# Fitting a minibinder to an exposed strand and its neighbouring helices

An exposed strand poses a double chemical problem: its backbone offers hydrogen bonds that demand precise geometry, while its nonpolar side chains need a partner shaped to cover them. This site, on a plasmid stabilization system protein from Methanoregulaceae, also includes helices that mix greasy residues with positive charges. The binder is a 64-residue miniprotein with three helices.

Target sequence: MTWTTLWSPHAIRNAKQIPRPVLFRIRDDLLALAREPDPRRSLKKIKGQSTGTVYSHRVGEYRVILDIGQDYFVILVIDLGHRKHICRDL

Starting binder: QDIDEMLKKGEGGKEEQIKEFEKNFRKQNGDDEEKLEKAKKKLKKLFKKGMFIMDPFFDALENQ

Structure prediction before any mutation:
């Protein structure tokens, strides 16, 4: 099973500022996640979301914020960055 | 390739991305055309928000 992964413009711009080894680890983790029948089972739910459920995945000092389009098999990368900065906009 | 250049190309490649999505959706869910059209409608809304498939971007970064 293969889910389709999409990235927000915000997440793409933040990716430019992340150390390359971390960014490629995030890529590899997202590829593995996309092969799962239900990616939500591998992710941590984030408290306090206003527009529905979002999820978090941590790589070192960095955090990836994800939404899951279950009905249409899409993983959305909505934000990405250093964990001390990432929660301000949620 | 340059990240900014890839972002511009991603917006232009949406029809190709929709075709790939449709192919994978049919493999997983069969021939339910009503379900497929609902899914494509949701995907197109995401593209209007600027969402974008990034696999070519990662390949370009590895080659820098």
């Amino acid at each position: 099973m293969t889910w389709t992964t999409l990235w927000s413009p915000h997440a793409i711009r933040n990716a430019k500022q992340i150390p390359r080894p971390v960014l490629f680890r995030i890529r590899d983790d997202l590829l593995a996640l996309a092969r799962e029948p239900d990616p939500r089972r591998s992710l941590k739910k984030i408290k306090g979301q206003s527009t529905g459920t979002v999820y978090s995945h941590r790589v070192g000092e960095y955090r990836v914020i994800l939404d899951i389009g279950q009905d249409y098999f899409v993983i959305l990368v909505i934000d990405l960055g250093h964990r001390k900065h990432i929660c301000r906009d949620l | 390739q340059d990240i900014d250049e890839m972002l511009k190309k991603g917006e232009g490649g949406k029809e190709e991305q929709i075709k790939e999505f449709e192919k994978n959706f049919r493999k997983q869910n069969g021939d339910d055309e009503e379900k497929l059209e609902k899914a494509k409608k949701k995907l197109k809304k995401l593209f209007k928000k600027g969402m974008f498939i990034m696999d070519p971007f990662f390949d370009a970064l590895e080659n820098q």

Initially, binder helix 1 touches target Ile12, Lys16, Phe73 and the N-terminus, while helix 2 covers target Leu6 and Tyr72. The following loop pairs with the backbone of target Trp7, and helix 3 reaches target Phe24 and Arg27.

All structures and binding changes here are computed predictions, not laboratory measurements. Each variant adds several swaps to the running best and is compared with it.

## Variant 1

The p.Lys27Ala/p.Ile53Ser substitutions enhance predicted affinity for the target. In the binder's loop, Ile53 rests against target Thr4 and Leu6, whereas serine only grazes Thr5 and Leu6. Binder position 27, in helix 1, has no lasting target contact either way. The contacts do not explain the gain. Both swaps carry forward.

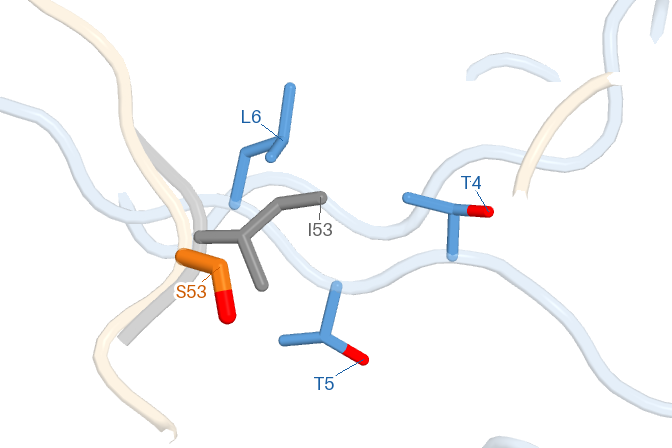
The p.Ile53Ser swap beside target Thr4, Thr5 and Leu6, with the old side chain gray, the new one orange and target residues blue. In every panel, a dashed line is a polar contact in that particular model; the discussion ignores those that don't recur across predictions.

## Variant 2

For p.Phe25His/p.Asn29Ala/p.Phe52Val, the prediction flags an affinity gain. In binder helix 1, His25 retains the contact with target Phe73 and adds Tyr72, while Ala29 still meets Phe73. A polar ring and a small methyl group may suit this aromatic pair. Binder Val52 preserves the backbone hydrogen bond to target Trp7, and binder Gln28 gains a hydrogen bond to target Trp3. All three swaps stay, with the credit shared.

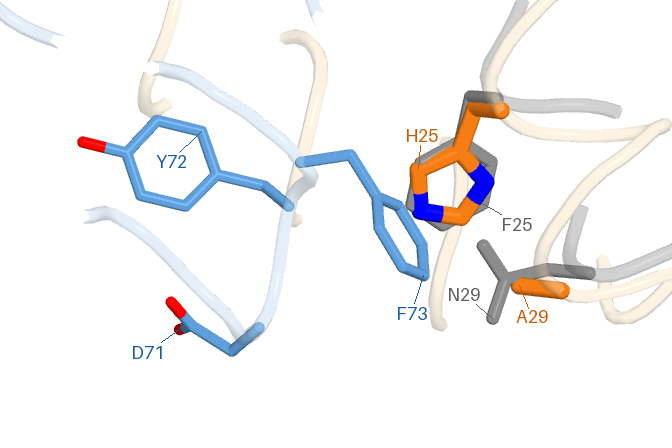
The p.Phe25His/p.Asn29Ala swaps with target Asp71, Tyr72 and Phe73.

## Variant 3

Under p.Leu46Tyr/p.Met54Ile, predicted binding is far worse. In binder helix 2, Tyr46 keeps target Leu6 and Leu76 but loses Tyr72, and the nearby salt bridge from binder Lys42 to target Asp71 disappears. In helix 3, Ile54 keeps target Trp7 but loses Ile12. The bulkier ring and the shorter, branched chain may both fit poorly. Neither is kept.

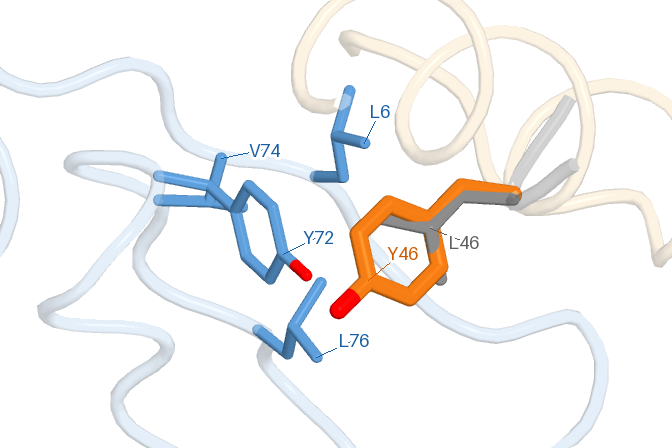
The p.Leu46Tyr swap with target Leu6, Tyr72, Val74 and Leu76.

## Variant 4

In the p.Ala39Gly/p.Leu46Gln/p.Phe58Trp variant, modelled binding is weaker than in the running best. Binder Gly39 nearly loses target Tyr72, and polar Gln46 gives up target Leu6 and Tyr72, retaining Leu76. Binder Trp58 reaches the same residues as phenylalanine did. Thinner nonpolar cover from helix 2 is a plausible cause, and glycine may also loosen that helix. The swaps are dropped.

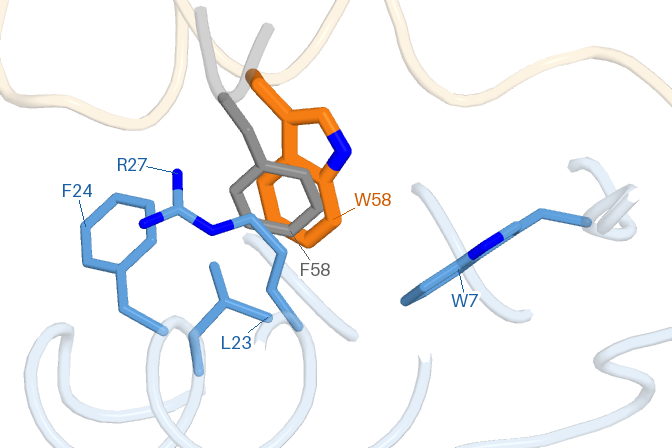
The p.Phe58Trp swap with target Trp7, Leu23, Phe24 and Arg27.

## Variant 5

The p.Asp4Trp/p.Gln28Tyr/p.Glu62Tyr substitutions reduce predicted affinity. They remove the salt bridges from binder Asp4 to target Lys16 and from binder Glu62 to target Arg27. Binder Tyr28 lies against the target's N-terminus without glutamine's hydrogen bonds. Although binder Trp4 covers target Ile12, Ala15 and Lys16, aromatic bulk apparently fails to repay the lost polar contacts. The running best stands.

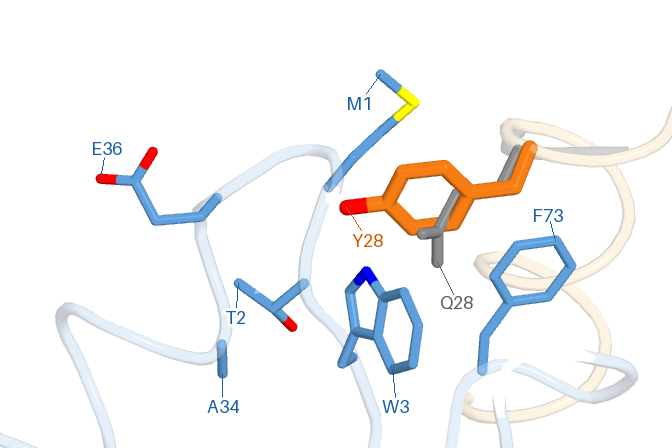
The p.Gln28Tyr swap with target Met1, Thr2, Trp3 and Phe73.

## Variant 6

For p.Asp4Gln/p.Met51His, the prediction flags essentially no change in affinity. Binder Gln4 gives up the salt bridge to target Lys16, while binder His51 stays along target Leu6, Trp7 and Ser8 and trades Leu76 for Pro9. That salt bridge may therefore be dispensable, unless histidine compensates for it. Neither swap is adopted.

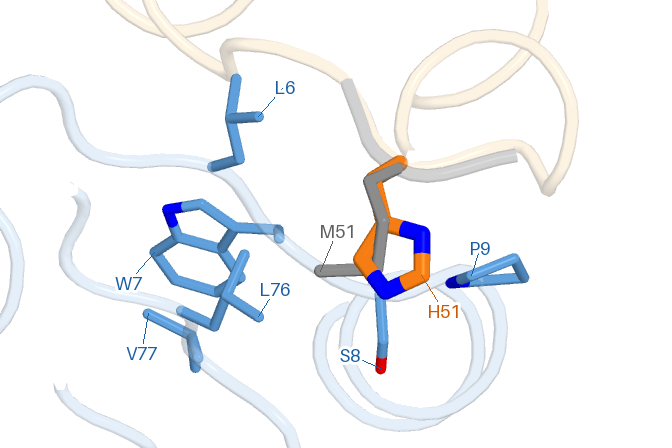
The p.Met51His swap with target Leu6, Trp7, Ser8, Pro9 and Leu76.

## Variant 7

Under p.Met6Ile/p.Gln28Leu/p.Met54His, predicted binding is better. Where binder Met54 touches target Trp7 and Ile12, histidine settles among Thr5, Trp7, Arg27, Leu30 and Leu31. Its backbone pairs with that of target Thr5, and it also hydrogen-bonds to Trp7 and the Arg27 backbone. A compact ring with both donor and acceptor nitrogens seems well suited to this pocket.

Binder Leu28 loses glutamine's hydrogen bonds but lies against target Met1, Trp3 and Phe73, and binder Ile6 makes no consistent contact. Histidine is the likeliest contributor, though it is not tested alone. All three swaps carry forward.

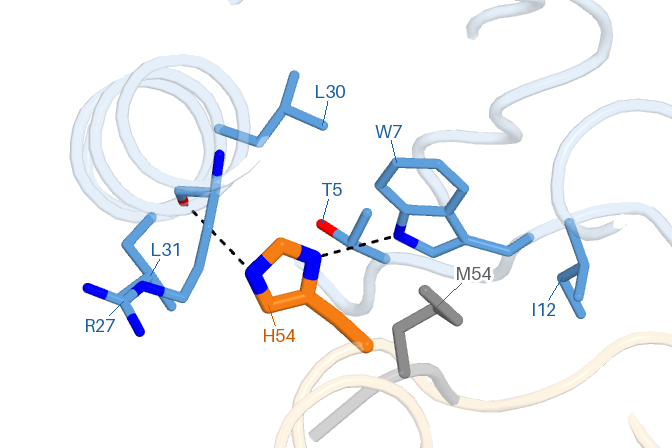
The p.Met54His swap with target Thr5, Trp7, Ile12, Arg27, Leu30 and Leu31.

## Variant 8

In the p.Leu7Phe/p.Gln17Asp/p.Pro56Val variant, computed binding is much weaker than in the running best. Binder Phe7 keeps target Ile12 and adds Lys16, but the binder shifts, and helix 1 loses contacts with target Thr2, Thr4 and Tyr72. Binder positions 17 and 56 remain off the interface, so any effect of theirs is presumably indirect. The contacts single out no culprit, and the set is discarded.

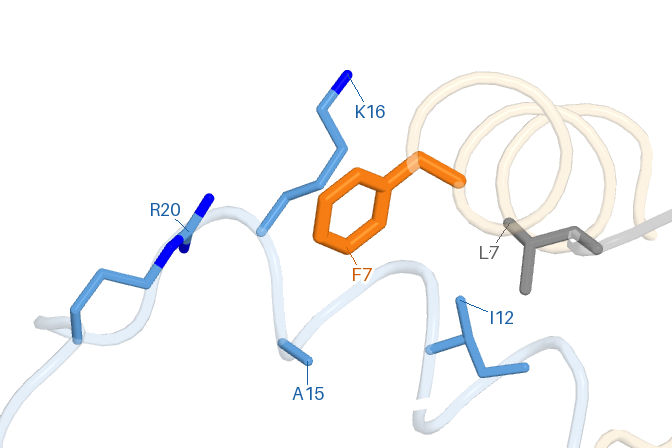
The p.Leu7Phe swap with target Ile12, Ala15, Lys16 and Arg20, the old binder overlaid on the new pose.

## Variant 9

For p.Leu7Asp/p.Asn24Thr/p.Gly50Phe/p.Phe57Ile, the prediction flags a large affinity loss. No reliable binding arrangement emerges, so the new contacts cannot be read. Binder Asp7 puts a charge where leucine covers target Ile12, and Phe50 replaces a flexible loop glycine. Either could hurt, as could altering binder Asn24 beside target Thr2, or binder Phe57 beside target Trp7 and Ile12. None is kept.

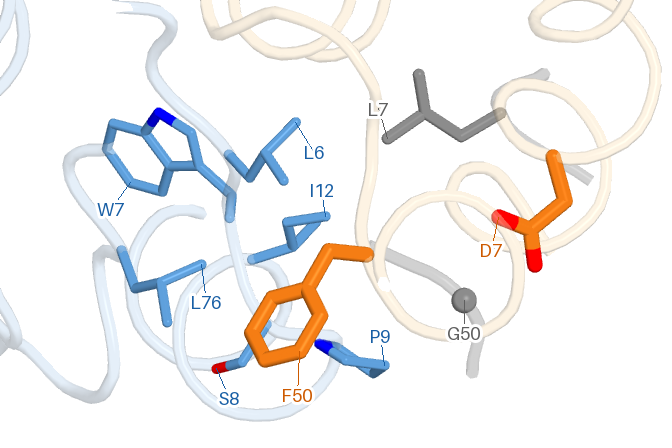
The p.Gly50Phe/p.Leu7Asp swaps with target Leu6, Trp7, Pro9 and Ile12.

## Variant 10

The p.Phe21Leu/p.His25Leu/p.Leu28Val/p.Val52Ser substitutions sharply reduce predicted affinity. The binder shifts: its Leu21 only brushes target Thr4 and Val74, its Leu25 loses target Phe73, and its Val28 leaves target Met1 and Trp3. Binder Ser52 retains the backbone bond but loses target Ile12. Trimming so many side chains together probably undoes the fit, and the swaps are dropped.

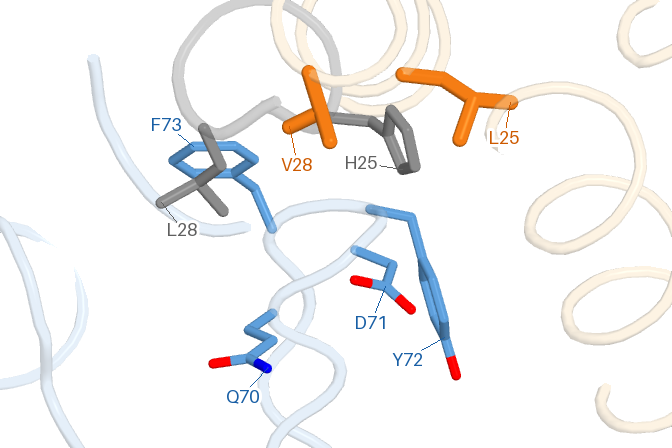
The p.Leu28Val/p.His25Leu swaps with target Gln70, Asp71, Tyr72 and Phe73, the old binder overlaid on the new pose.

## Variant 11

Under p.Val52Arg/p.Phe57Tyr/p.Phe58Asp, predicted binding is far worse. All three original binder residues engage target Trp7, and Phe58 also covers target Leu23, Phe24 and Arg27. The binder now sits differently, with Arg52 grazing target His10, Asp58 grazing target Arg88, and Tyr57 lacking a stable partner. Burying charges on the original patch is probably too costly. The running best stands.

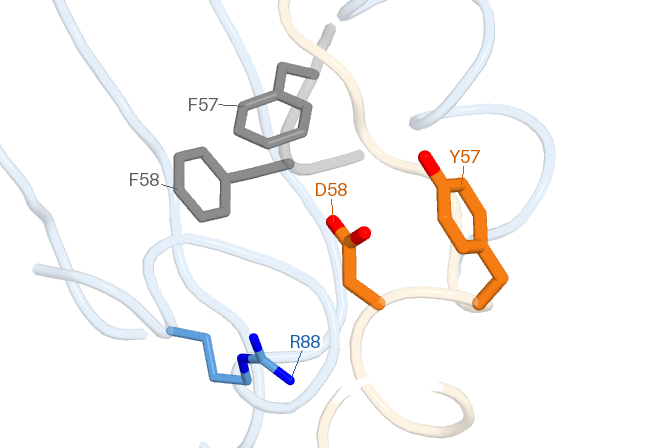
The p.Phe58Asp/p.Phe57Tyr swaps with target Arg88, the old binder overlaid on the new pose.

## Variant 12

In the p.Lys42Val/p.Lys49Val/p.His54Phe variant, modelled binding is much weaker than in the running best. Binder Phe54 fills the same pocket and keeps the backbone pairing, but lacks histidine's hydrogen bonds to target Trp7 and Arg27. Binder Val42 loses the salt bridge to target Asp71, while position 49 still just skims target Pro9. With packing largely intact, the missing polar bonds are the likely cause, though their shares are unknown. No swap is retained.

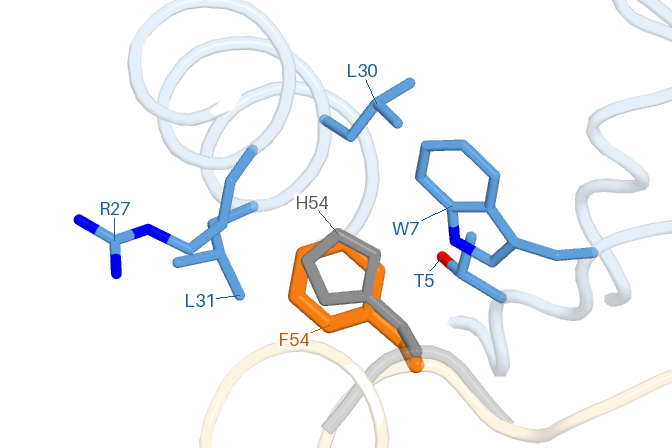
The p.His54Phe swap with target Thr5, Trp7, Arg27, Leu30 and Leu31.

## Variant 13

The p.Leu7Phe/p.Met51Arg substitutions reduce predicted affinity. Binder Phe7 again reaches target Ile12 and Lys16. In the loop, binder Met51 lies against target Leu6, Ser8 and Leu76, but arginine makes only glancing contacts. The binder shifts and its Val52 loses the backbone bond to target Trp7, suggesting that the charged side chain unseats the loop. The pair is set aside.

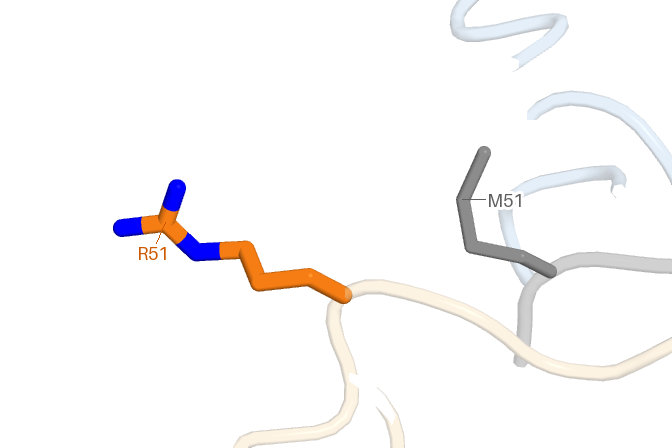
The p.Met51Arg swap, with the old binder overlaid on the new pose.

## Variant 14

For p.Leu7Phe/p.Leu43Phe/p.Phe47Leu, the prediction flags an affinity gain. Binder Phe43 extends from target Leu6 to Thr4, while Leu47 largely withdraws from target Leu6. In effect, the ring moves one turn along helix 2, where it may cover the strand better. Binder Asn24 also gains a hydrogen bond to target Thr4.

Binder Phe7 meets target Pro9 instead of Ile12. Its presence in two earlier losses shows why a swap cannot be judged by one group's result. All three carry forward.

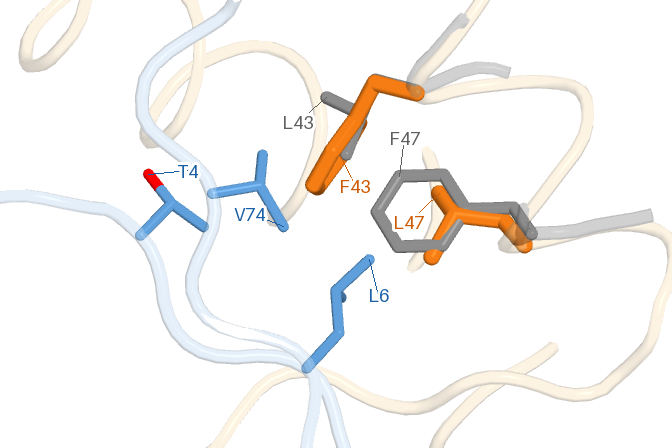
The p.Leu43Phe/p.Phe47Leu swaps with target Thr4, Leu6 and Val74.

## Variant 15

Under p.Glu5Ala/p.Lys45Arg/p.Phe57Leu, predicted binding is essentially unaffected. Binder positions 5 and 45 stay off the interface, and Leu57 covers target Trp7 and Ile12 as phenylalanine does. This suggests that an aliphatic side chain can replace the ring here. The running best is unchanged.

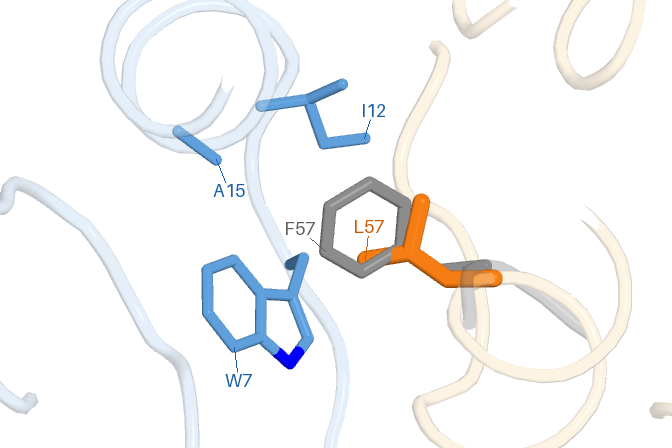
The p.Phe57Leu swap with target Trp7, Ile12 and Ala15.

## Variant 16

In the p.Pro56Val/p.Phe57Leu/p.Ala60Val/p.Asn63Gln variant, computed binding is stronger than in the running best. Of these helix 3 residues, only Leu57 consistently touches the target, again at Trp7 and Ile12. Elsewhere, binder Leu61 gains a backbone hydrogen bond to target Arg20, and binder Met51 meets target Trp7. Since Leu57 also appears in a neutral variant, the other swaps may help by adjusting the helix. All four are kept.

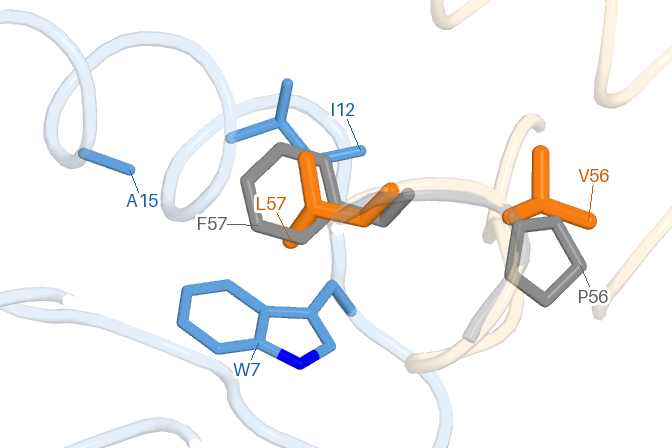
The p.Phe57Leu/p.Pro56Val swaps with target Trp7, Ile12 and Ala15.

## Variant 17

The p.Phe43Tyr/p.Leu57Ala substitutions reduce predicted affinity. Both positions keep their target partners, but other contacts rearrange: binder Val52 loses target Ile12 and binder Phe58 loses target Phe24, although binder Leu61 gains neighbours. Alanine may underfill its space, or tyrosine's hydroxyl may be awkward to bury. Neither swap is kept.

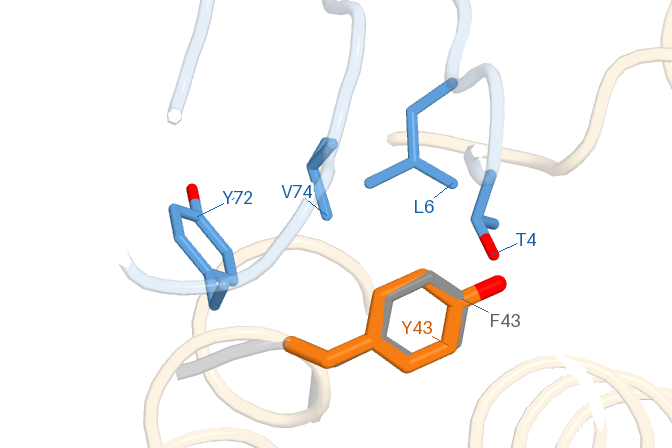
The p.Phe43Tyr swap with target Thr4, Leu6, Tyr72 and Val74.

## Variant 18

For p.Leu28Phe/p.Phe58Leu/p.Glu62Arg, the prediction flags an affinity loss. Binder Phe28 has the same neighbours as leucine. Binder Leu58 touches target Arg27 and Leu31 but abandons Trp7, Leu23 and Phe24. Binder Arg62 reverses a charge and loses both target Phe24 and the salt bridge to Arg27. The helix 3 swaps therefore look the likelier cause, and all three are dropped.

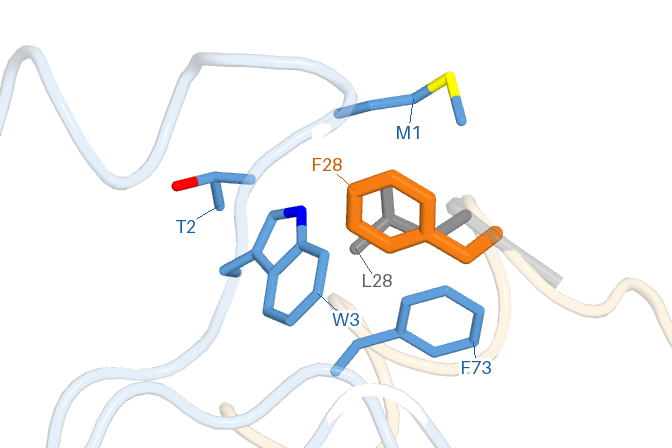
The p.Leu28Phe swap with target Met1, Thr2, Trp3 and Phe73.

## The resulting design

Variant 16 is the overall best, combining its swaps with those of variants 1, 2, 7 and 14. Its predicted binding is far better than the starting binder's, and its interface is modelled with confidence.

Final binder: QDIDEIFKKGEGGKEEQIKEFEKNHRALAGDDEEKLEKAKKKFKKLLKKGMVSHDVLFDVLEQQ

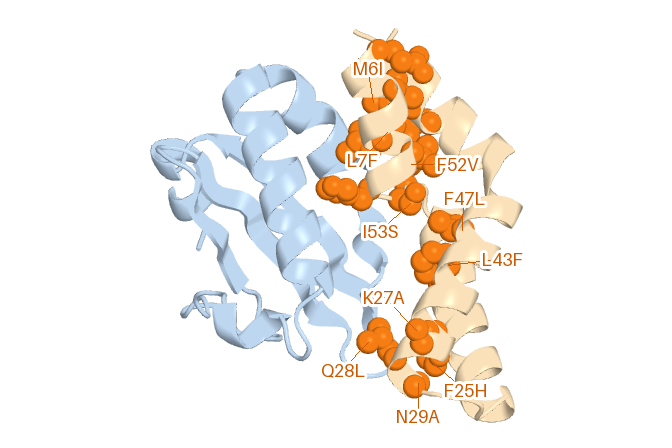
The whole final complex, with the target pale blue, the binder pale orange and side chains that differ from the start as orange spheres.

## What this target wants

Because swaps come in groups, preferences at single positions are inferences. The predictions favor a binder that pairs with the target strand through the backbones of positions 52 and 54. Histidine suits position 54, where it both fills a pocket and hydrogen-bonds to target Trp7 and Arg27.

Around this centre, they favor fitted, mostly nonpolar cover. Binder Phe21, Phe43, Leu46 and Met51 lie over the surface around target Thr4 and Leu6, while binder His25, Leu28 and Ala29 meet target Phe73. Beside target Trp7, binder position 57 accepts leucine or phenylalanine, and 58 fares best with phenylalanine. At the edges, the favored designs keep binder Lys42 opposite target Asp71 and binder Glu62 opposite target Arg27.

The predictions disfavor sets of swaps that put charges at binder positions 7, 51, 52 or 58, place tyrosine or glutamine at 46, shrink several helix 1 contacts together, or trade well-placed polar bonds for bulk alone.